# Designing a minibinder for YsnE

The target is YsnE, a putative N-acetyltransferase from Planctomycetia, and the sequence used here may be one domain of it. The site is a largely helical surface bordered by strands and loops, where hydrophobic side chains lie among charged ones.

Target sequence: MSPGSVSIRTVGDGDEDSLRQVRELIRSFAAEYDACCGAVFAAQGLDAELAGLPGRYAGPSGCLLLASDGRLPAGCGAFRDLGDGTCEMKRLYVAPSHRGTGLGRRLALALIAAADHAGYRRMVLDSIPEMADAVSLYRRLGFRDATPYWDHPAGHAIFMAMDLGGEHESDRPGVEPAR

The starting minibinder, 76 residues long: MSATLMQQVIVNYLENKGDKKLKKEVIKKWNKLMKKHGLPPYDEDKEPYLVDEKDEKIYRKEIIKFLKKHGIKLFR

Here is the predicted structure of the unmutated complex.
């Protein structure tokens, strides 16, 4: 796959073709893990979430990304506001045709950058061991195990977190750190 | 966010914008900075890590200086 052949962009209200493609990707994600996670997706209200996209992922407090290879949807990812300077990464998915190309990393780093730019101090996520490639990616990006932030229906859920701005001792007021 | 993760975010940002020239330039700067502190060259696949606290501050200042020089709006 050629470098730069896959583009990543923000999807917002009114972009119905892109929203349709995001729904397709997230349904494929849910179908892939239905056996281990169908009850989790139902508990999260996935159908209502998809019907209402971008919903809580809408800017400026959220973010919804679509990766495209020409007109072909290749991946997606999002974050949403949880309050108190914390956001939650969700729905990070790469279509099977684009796995092993670094696209998941590109999406995750773009979400981290967007969350930092929006002023979040902390990013959290949950996952399950069955999503081994995603969990491995999160660890390589510096996410660390964290205490649960919600009562997860899967008793073996993995919770992880990353500090986004807590290490900055910049004394320049109005340094929107790289924003 | 560690300075080494900030480096990865910047390189990824430039890749996603298609700015191949500046991406190449920034990787050269990261390699020079890392060599000055006795660290391995920049590797986008390596897990981010913290260097000594004093060096982290120096690294962060050099990163911010680079971003300002090139008008890149990253990190709050």
């Amino acid at each position: 796959m050629s470098p730069g052949s896959v583009s990543i962009r923000t999807v917002g209200d009114g972009d119905e073709d892109s929203l349709r493609q995001v729904r397709e990707l997230i349904r494929s994600f849910a179908a892939e893990y239905d056996a281990c996670c169908g009850a989790v997706f139902a508990a999260q209200g996935l159908d209502a979430e998809l019907a209402g996209l971008p919903g809580r992922y809408a800017g400026p407090s959220g973010c919804l990304l679509l990766a495209s290879d020409g007109r072909l949807p290749a991946g997606c990812g999002a974050f949403r506001d949880l309050g108190d300077g914390t956001c939650e990464m969700k729905r990070l998915y790469v279509a099977p045709s684009h796995r092993g190309t670094g696209l998941g990393r590109r999406l995750a780093l773009a979400l981290i950058a967007a969350a930092d730019h929006a002023g979040y101090r902390r990013m959290v996520l949950d996952s399950i061991p069955e999503m081994a490639d995603a969990v491995s990616l999160y660890r390589r990006l510096g996410f660390r195990d964290a205490t649960p932030y919600w009562d997860h229906p899967a008793g073996h859920a993995i919770f992880m977190a990353m500090d986004l701005g807590g290490e900055h001792e910049s004394d320049r007021p109005g340094v929107e750190p790289a924003r | 966010m560690s300075a080494t993760l900030m480096q990865q975010v910047i390189v990824n940002y430039l890749e996603n914008k298609g700015d191949k020239k500046l991406k190449k330039e920034v990787i050269k700067k990261w390699n020079k900075l890392m060599k000055k502190h006795g660290l391995p060259p920049y590797d986008e696949d390596k897990e981010p890590y913290l260097v000594d606290e004093k060096d982290e501050k120096i690294y962060r200042k050099e990163i911010i200086k680079f971003l300002k020089k090139h008008g890149i709006k990253l990190f709050r």

Every structure and every effect on binding described here comes from computer prediction, not measurement.

At the start, the binder's first helix lies along the site, helped by a middle loop and the C-terminal tail. Each candidate is made from the current lead, the best design so far, and compared with it.

1. The first candidate puts methionine in place of Phe75, a binder tail residue that rests against target Asp116 and hydrogen-bonds to it through the backbone. The change greatly weakens predicted binding. No reliable bound arrangement emerges, so it is only a guess that the flat ring helps position the tail.

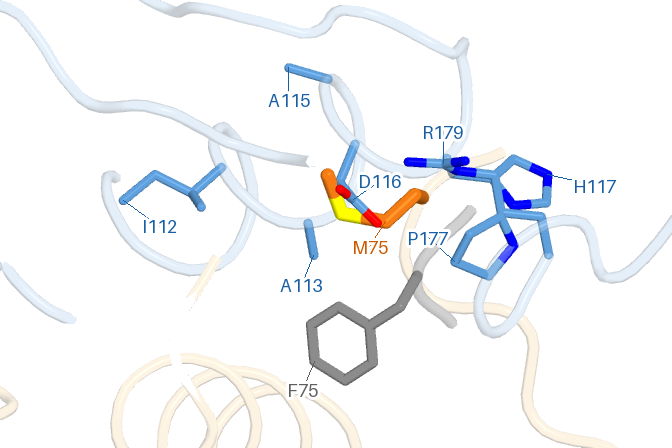
Methionine (orange) in place of binder Phe75 (gray), with target residues in blue, including Ile112, Asp116 and His117. Here and below, any dashes link polar atoms that lie close in one sampled model; the text follows the consensus of the predictions, so the two can differ.

2. Next is glutamine in place of Asn12, which sits in the binder's first helix, touches target Arg106 and Leu109, and hydrogen-bonds to the Arg106 backbone. The modelled interface becomes much stronger, making this the current lead. Glutamine gives up that bond but also reaches target Ala110, and the binder shifts: its Val9, Tyr13 and Leu74 gain contact with target Ile112, Ala113 and Asp116, respectively, while its Asn16 loses a hydrogen bond to Arg106. The extra methylene probably allows a broader fit.

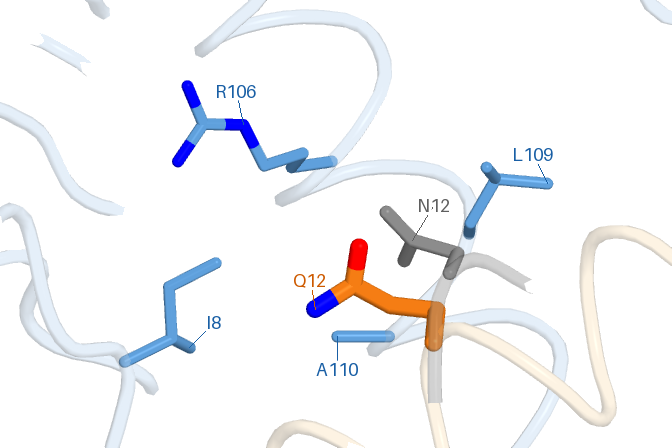
Glutamine in place of binder Asn12, with target Ile8, Arg106, Leu109 and Ala110.

3. The binder's middle loop takes proline in place of Glu44 and threonine in place of Pro48. Both old residues graze target Arg105, and Pro48 also brushes Arg140 and Leu141. In predicted binding, the advantage goes to the current lead. The light touch on Leu141 disappears, though binder Asn16 gains contact with target Ile8. Relocating a proline may reshape the loop unfavorably.

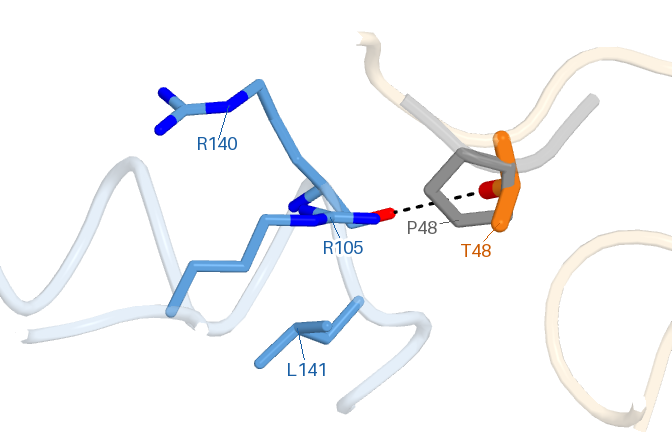
Threonine in place of binder Pro48, with target Arg105, Arg140 and Leu141.

4. This candidate has lysine in place of both Gln12, which meets target Arg106, Leu109 and Ala110, and Pro48, near target Arg105 and Arg140. The pair sharply weakens computed binding. No dependable placement is found; repulsion between the lysines and the target's arginines is one possible cause.

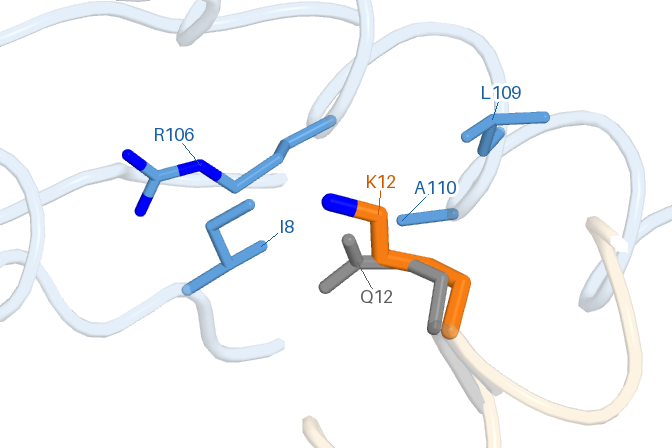
Lysine in place of binder Gln12, with target Arg106, Leu109 and Ala110.

5. Methionine in place of Gln12, beside target Leu109, comes with tyrosine in place of Phe75, against target Asp116. The interface is expected to become much weaker. Without a trustworthy complex, the loss of the amide cannot be separated from the addition of the ring hydroxyl.

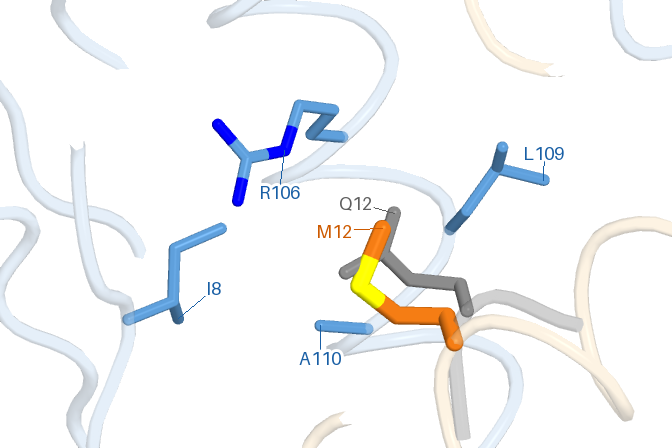
Methionine in place of binder Gln12, with target Arg106, Leu109 and Ala110.

6. Tyrosine goes in place of Arg76, the binder's last residue, whose backbone hydrogen-bonds to target His168. The prediction favors the current lead. Tyrosine only skims His168, suggesting that the side chain influences where the tail's backbone lies.

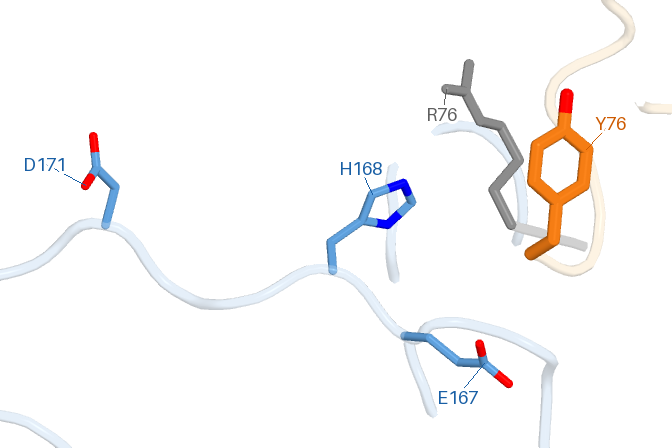
Tyrosine in place of binder Arg76, with target Glu167, His168 and Asp171.

7. Threonine in place of Arg76 alters the same partner of target His168. This greatly weakens predicted binding. Threonine makes no lasting contact with the target, perhaps because a short, branched residue redirects the chain's end.

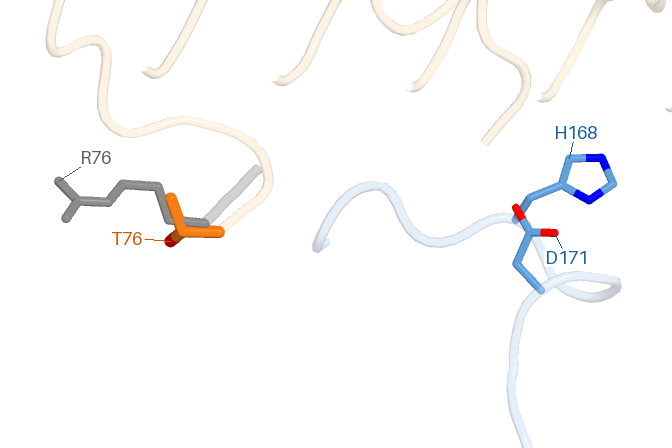
Threonine in place of binder Arg76, with target His168 and Asp171.

8. The binder's tail takes arginine in place of Lys73, whose backbone hydrogen-bonds to target His117. Under this change, the modelled interface becomes weaker. The bond and the positive charge both survive, and binder Asn16 gains contact with target Ile8, so the contacts do not explain the loss.

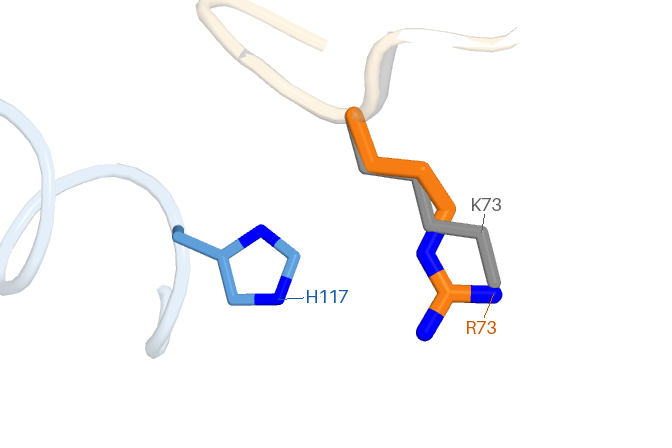
Arginine in place of binder Lys73, with target His117.

9. Isoleucine in place of Leu5, a first-helix residue lying against target Leu141 and Met162, accompanies asparagine in place of Arg76, bonded to target His168. The current lead has a large predicted advantage. Isoleucine keeps Leu141 but loses Met162, while the binder's Phe75 and Asn76 form backbone hydrogen bonds with target Gly166. Poorer hydrophobic fit, the lost His168 bond, or both may be responsible.

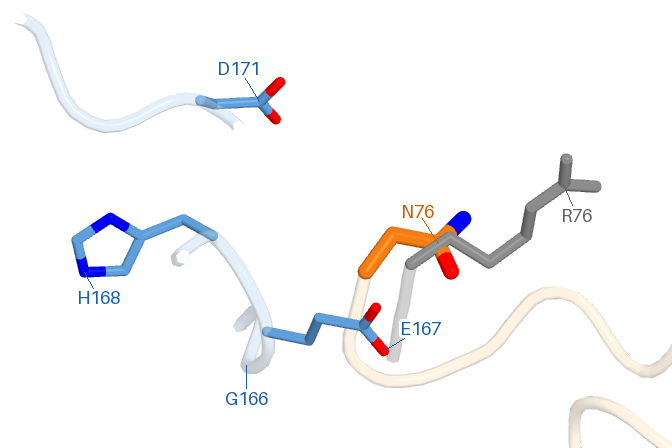
Asparagine in place of binder Arg76, with target Gly166, Glu167 and His168.

10. The first helix receives glutamate in place of both Gln12, which contacts target Arg106, Leu109 and Ala110, and Asn16, which grazes target Ile8 and Ala110. Together they severely weaken computed binding. Binder Glu12 retains its neighbors and adds a salt bridge to Arg106, while Glu16 only brushes Ile8. The cost of putting charges against nonpolar surface may outweigh the bridge.

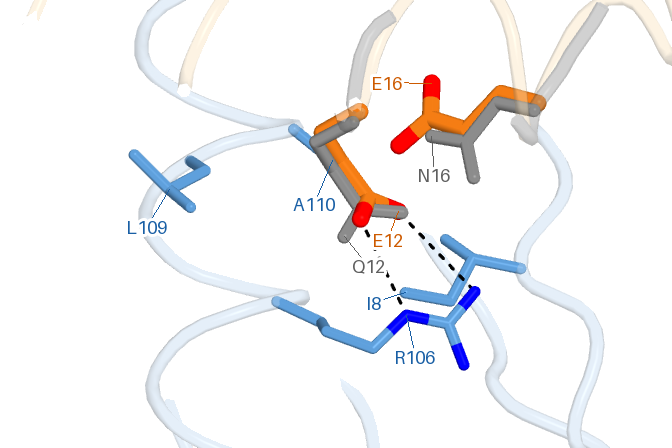
Glutamate in place of binder Gln12 and Asn16, with target Ile8, Arg106, Leu109 and Ala110.

11. Here the tail has tyrosine in place of Leu74, which touches target Ala113, Asp116 and His117, and tryptophan in place of Phe75, also against Asp116. The predicted interface becomes far weaker. The binder finds no convincing position, possibly because the larger side chains crowd the target's helix.

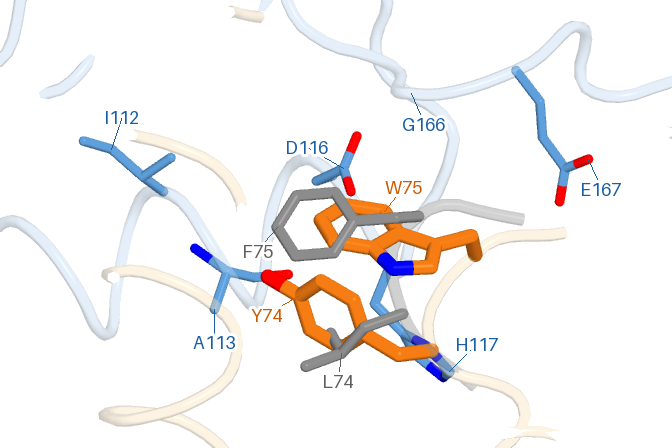
Tyrosine and tryptophan in place of binder Leu74 and Phe75, with target Ala113, Asp116 and His117.

12. Arginine in place of Lys68, a third-helix residue with no persistent target contact, is paired with lysine in place of Arg76, bonded to target His168. The computed comparison strongly favors the current lead. No clear binding mode remains, although both changes conserve charge, so charge alone seems insufficient.

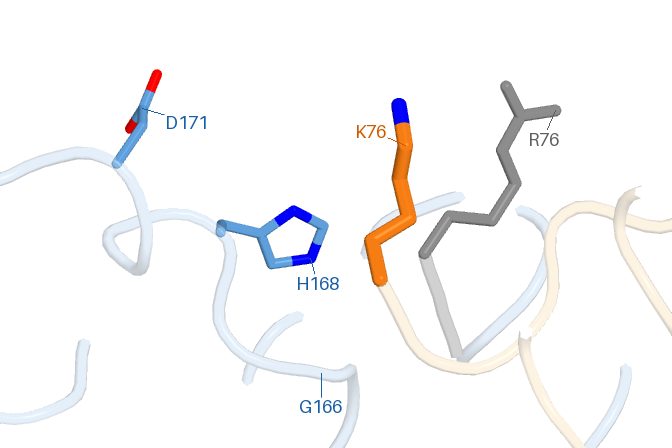
Lysine in place of binder Arg76, with target Gly166, His168 and Asp171.

13. Now proline goes in place of Arg76, with its backbone bond to target His168. This greatly weakens predicted binding. The complex is too uncertain to read, but proline restricts the backbone and removes its amide hydrogen, either of which could disturb the tail.

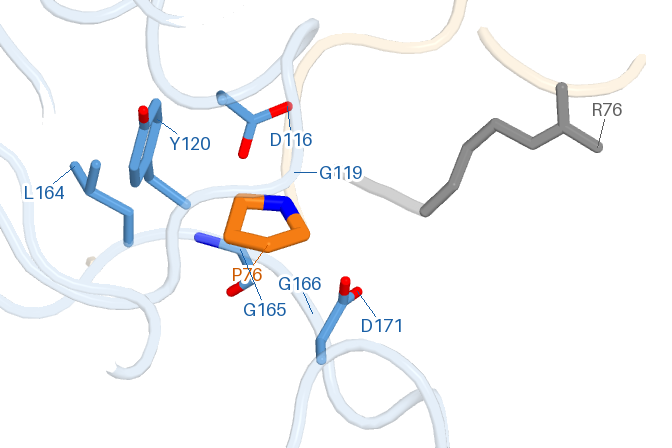
Proline in place of binder Arg76, with target Asp116, Gly119 and Gly166.

14. Glutamine in place of Asn16 lengthens a binder side chain that just reaches target Ile8 and Ala110. The interface is expected to become weaker. Yet glutamine sits more fully against both and hydrogen-bonds to the Ile8 backbone, leaving the result unexplained by its contacts.

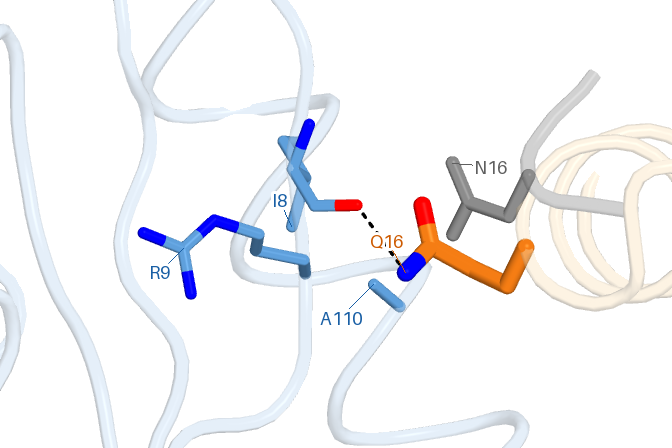
Glutamine in place of binder Asn16, with target Ile8, Arg9 and Ala110.

15. This candidate has lysine in place of Met1, which lightly touches target Ile112 and Met162 through Leu164, and tryptophan in place of Phe75, against target Asp116. The predicted advantage lies heavily with the current lead. No credible docking results; charge near hydrophobic residues or extra bulk in the tail could be the cause.

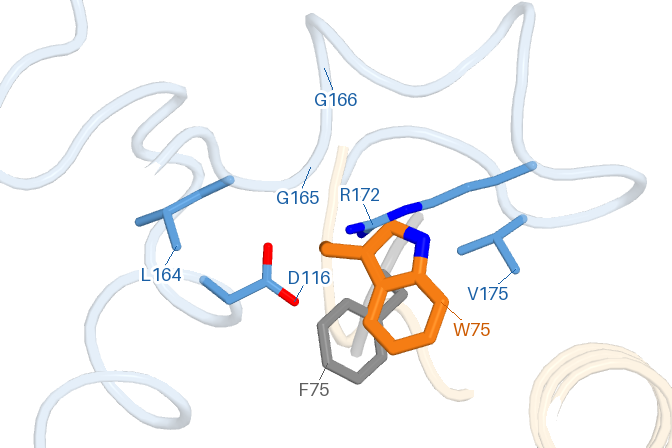
Tryptophan in place of binder Phe75, with target Asp116, Leu164 and Arg172.

16. Asparagine in place of Gln12, beside target Leu109 and Ala110, joins methionine in place of Arg76, bonded to target His168. The combination sharply weakens modelled binding, and the binder's placement becomes uncertain. Undoing the second candidate's gain probably contributes, though the methionine may too.

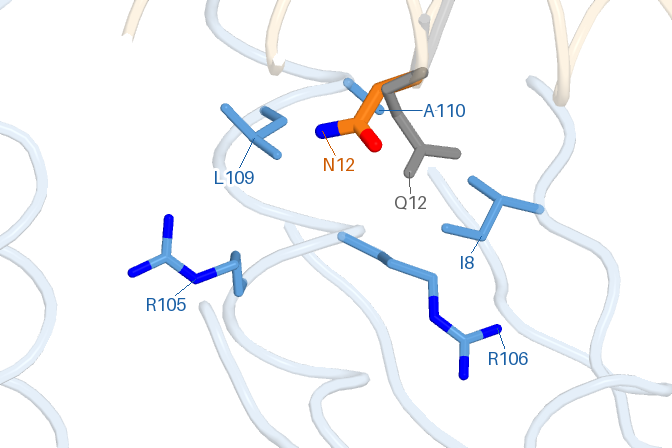
Asparagine in place of binder Gln12, with target Arg106, Leu109 and Ala110.

17. Methionine goes in place of Asn16, which grazes target Ile8 and Ala110, and lysine in place of Arg60, a third-helix residue without a stable target partner. The predicted interface becomes stronger, and both changes pass into the current lead. Binder Met16 settles against Ile8 and Ala110, and Lys60 forms a salt bridge with target Glu167. The binder's Tyr13 also reaches target His117 and its Arg76 bonds backbone to backbone with target Gly166, while its Gln12 leaves target Arg106. The hydrophobic match and the charge pair are both plausible contributors, but neither change is tested alone.

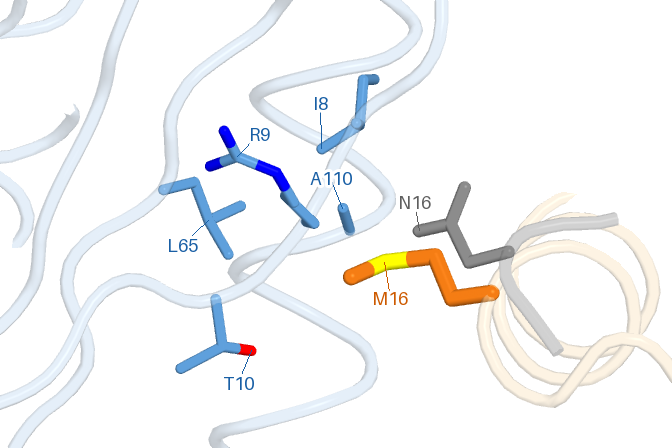
Methionine in place of binder Asn16, with target Ile8, Leu65 and Ala110.

18. Isoleucine in place of Val9 enlarges a first-helix residue nestled against target Ile112 and Ala113. In computed binding, the advantage goes to the current lead. Isoleucine keeps those partners, and the binder's Met6, Gln12 and Met16 gain target Glu167, Arg106 and Ala114, respectively. However, its Leu5 loses target Met162 and its Met16 loses target Ile8, suggesting that the added bulk nudges the helix off useful contacts.

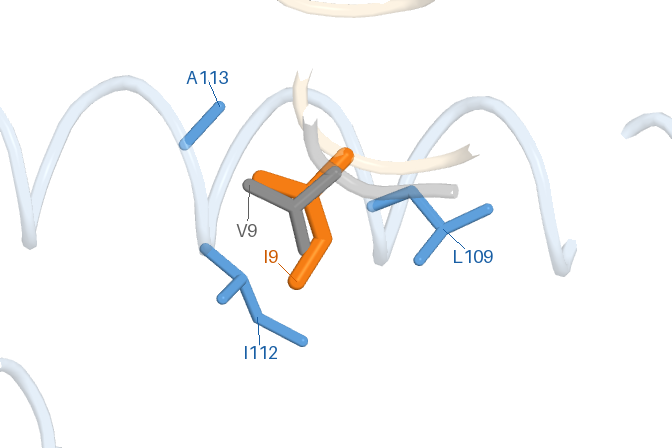
Isoleucine in place of binder Val9, with target Leu109, Ile112 and Ala113.

The best design overall is candidate 17, carrying glutamine in place of Asn12, methionine in place of Asn16 and lysine in place of Arg60. Its interface is confidently modelled, and its predicted binding is far better than the starting design's.

Final sequence: MSATLMQQVIVQYLEMKGDKKLKKEVIKKWNKLMKKHGLPPYDEDKEPYLVDEKDEKIYKKEIIKFLKKHGIKLFR

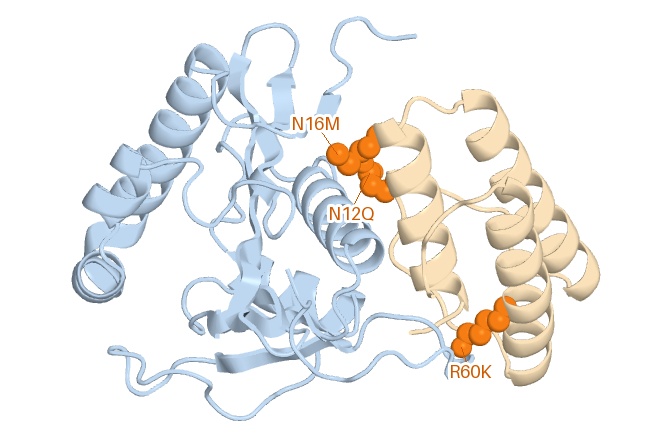
The final complex, with the target pale blue, the binder pale orange and side chains that differ from the start as orange spheres.

Against this target, the predictions favor a first helix that fits the nonpolar surface closely. Binder Leu5 meets target Leu141 and Met162, the compact Val9 meets Ile112 and Ala113, and Tyr13 meets Ala113 and His117. The binder's Gln8 and Gln12 cover target Leu109, with the longer neutral amide at position 12 the best-supported choice. Methionine at 16, facing target Ile8 and Ala110, is favored jointly with lysine at 60.

Around that helix, the models pair binder Glu47 with target Arg140 and binder Lys60 with target Glu167, while the backbone of binder Glu44 holds target Arg105. The tail does best with Lys73, Leu74, Phe75 and Arg76 intact, engaging target Asp116, His117 and Gyl166 largely through backbone hydrogen bonds. The predictions disfavor every tested tail change, even conservative ones, along with isoleucine at 9, glutamine at 16, and the combinations that move the middle loop's proline or put charge at 12 or 16.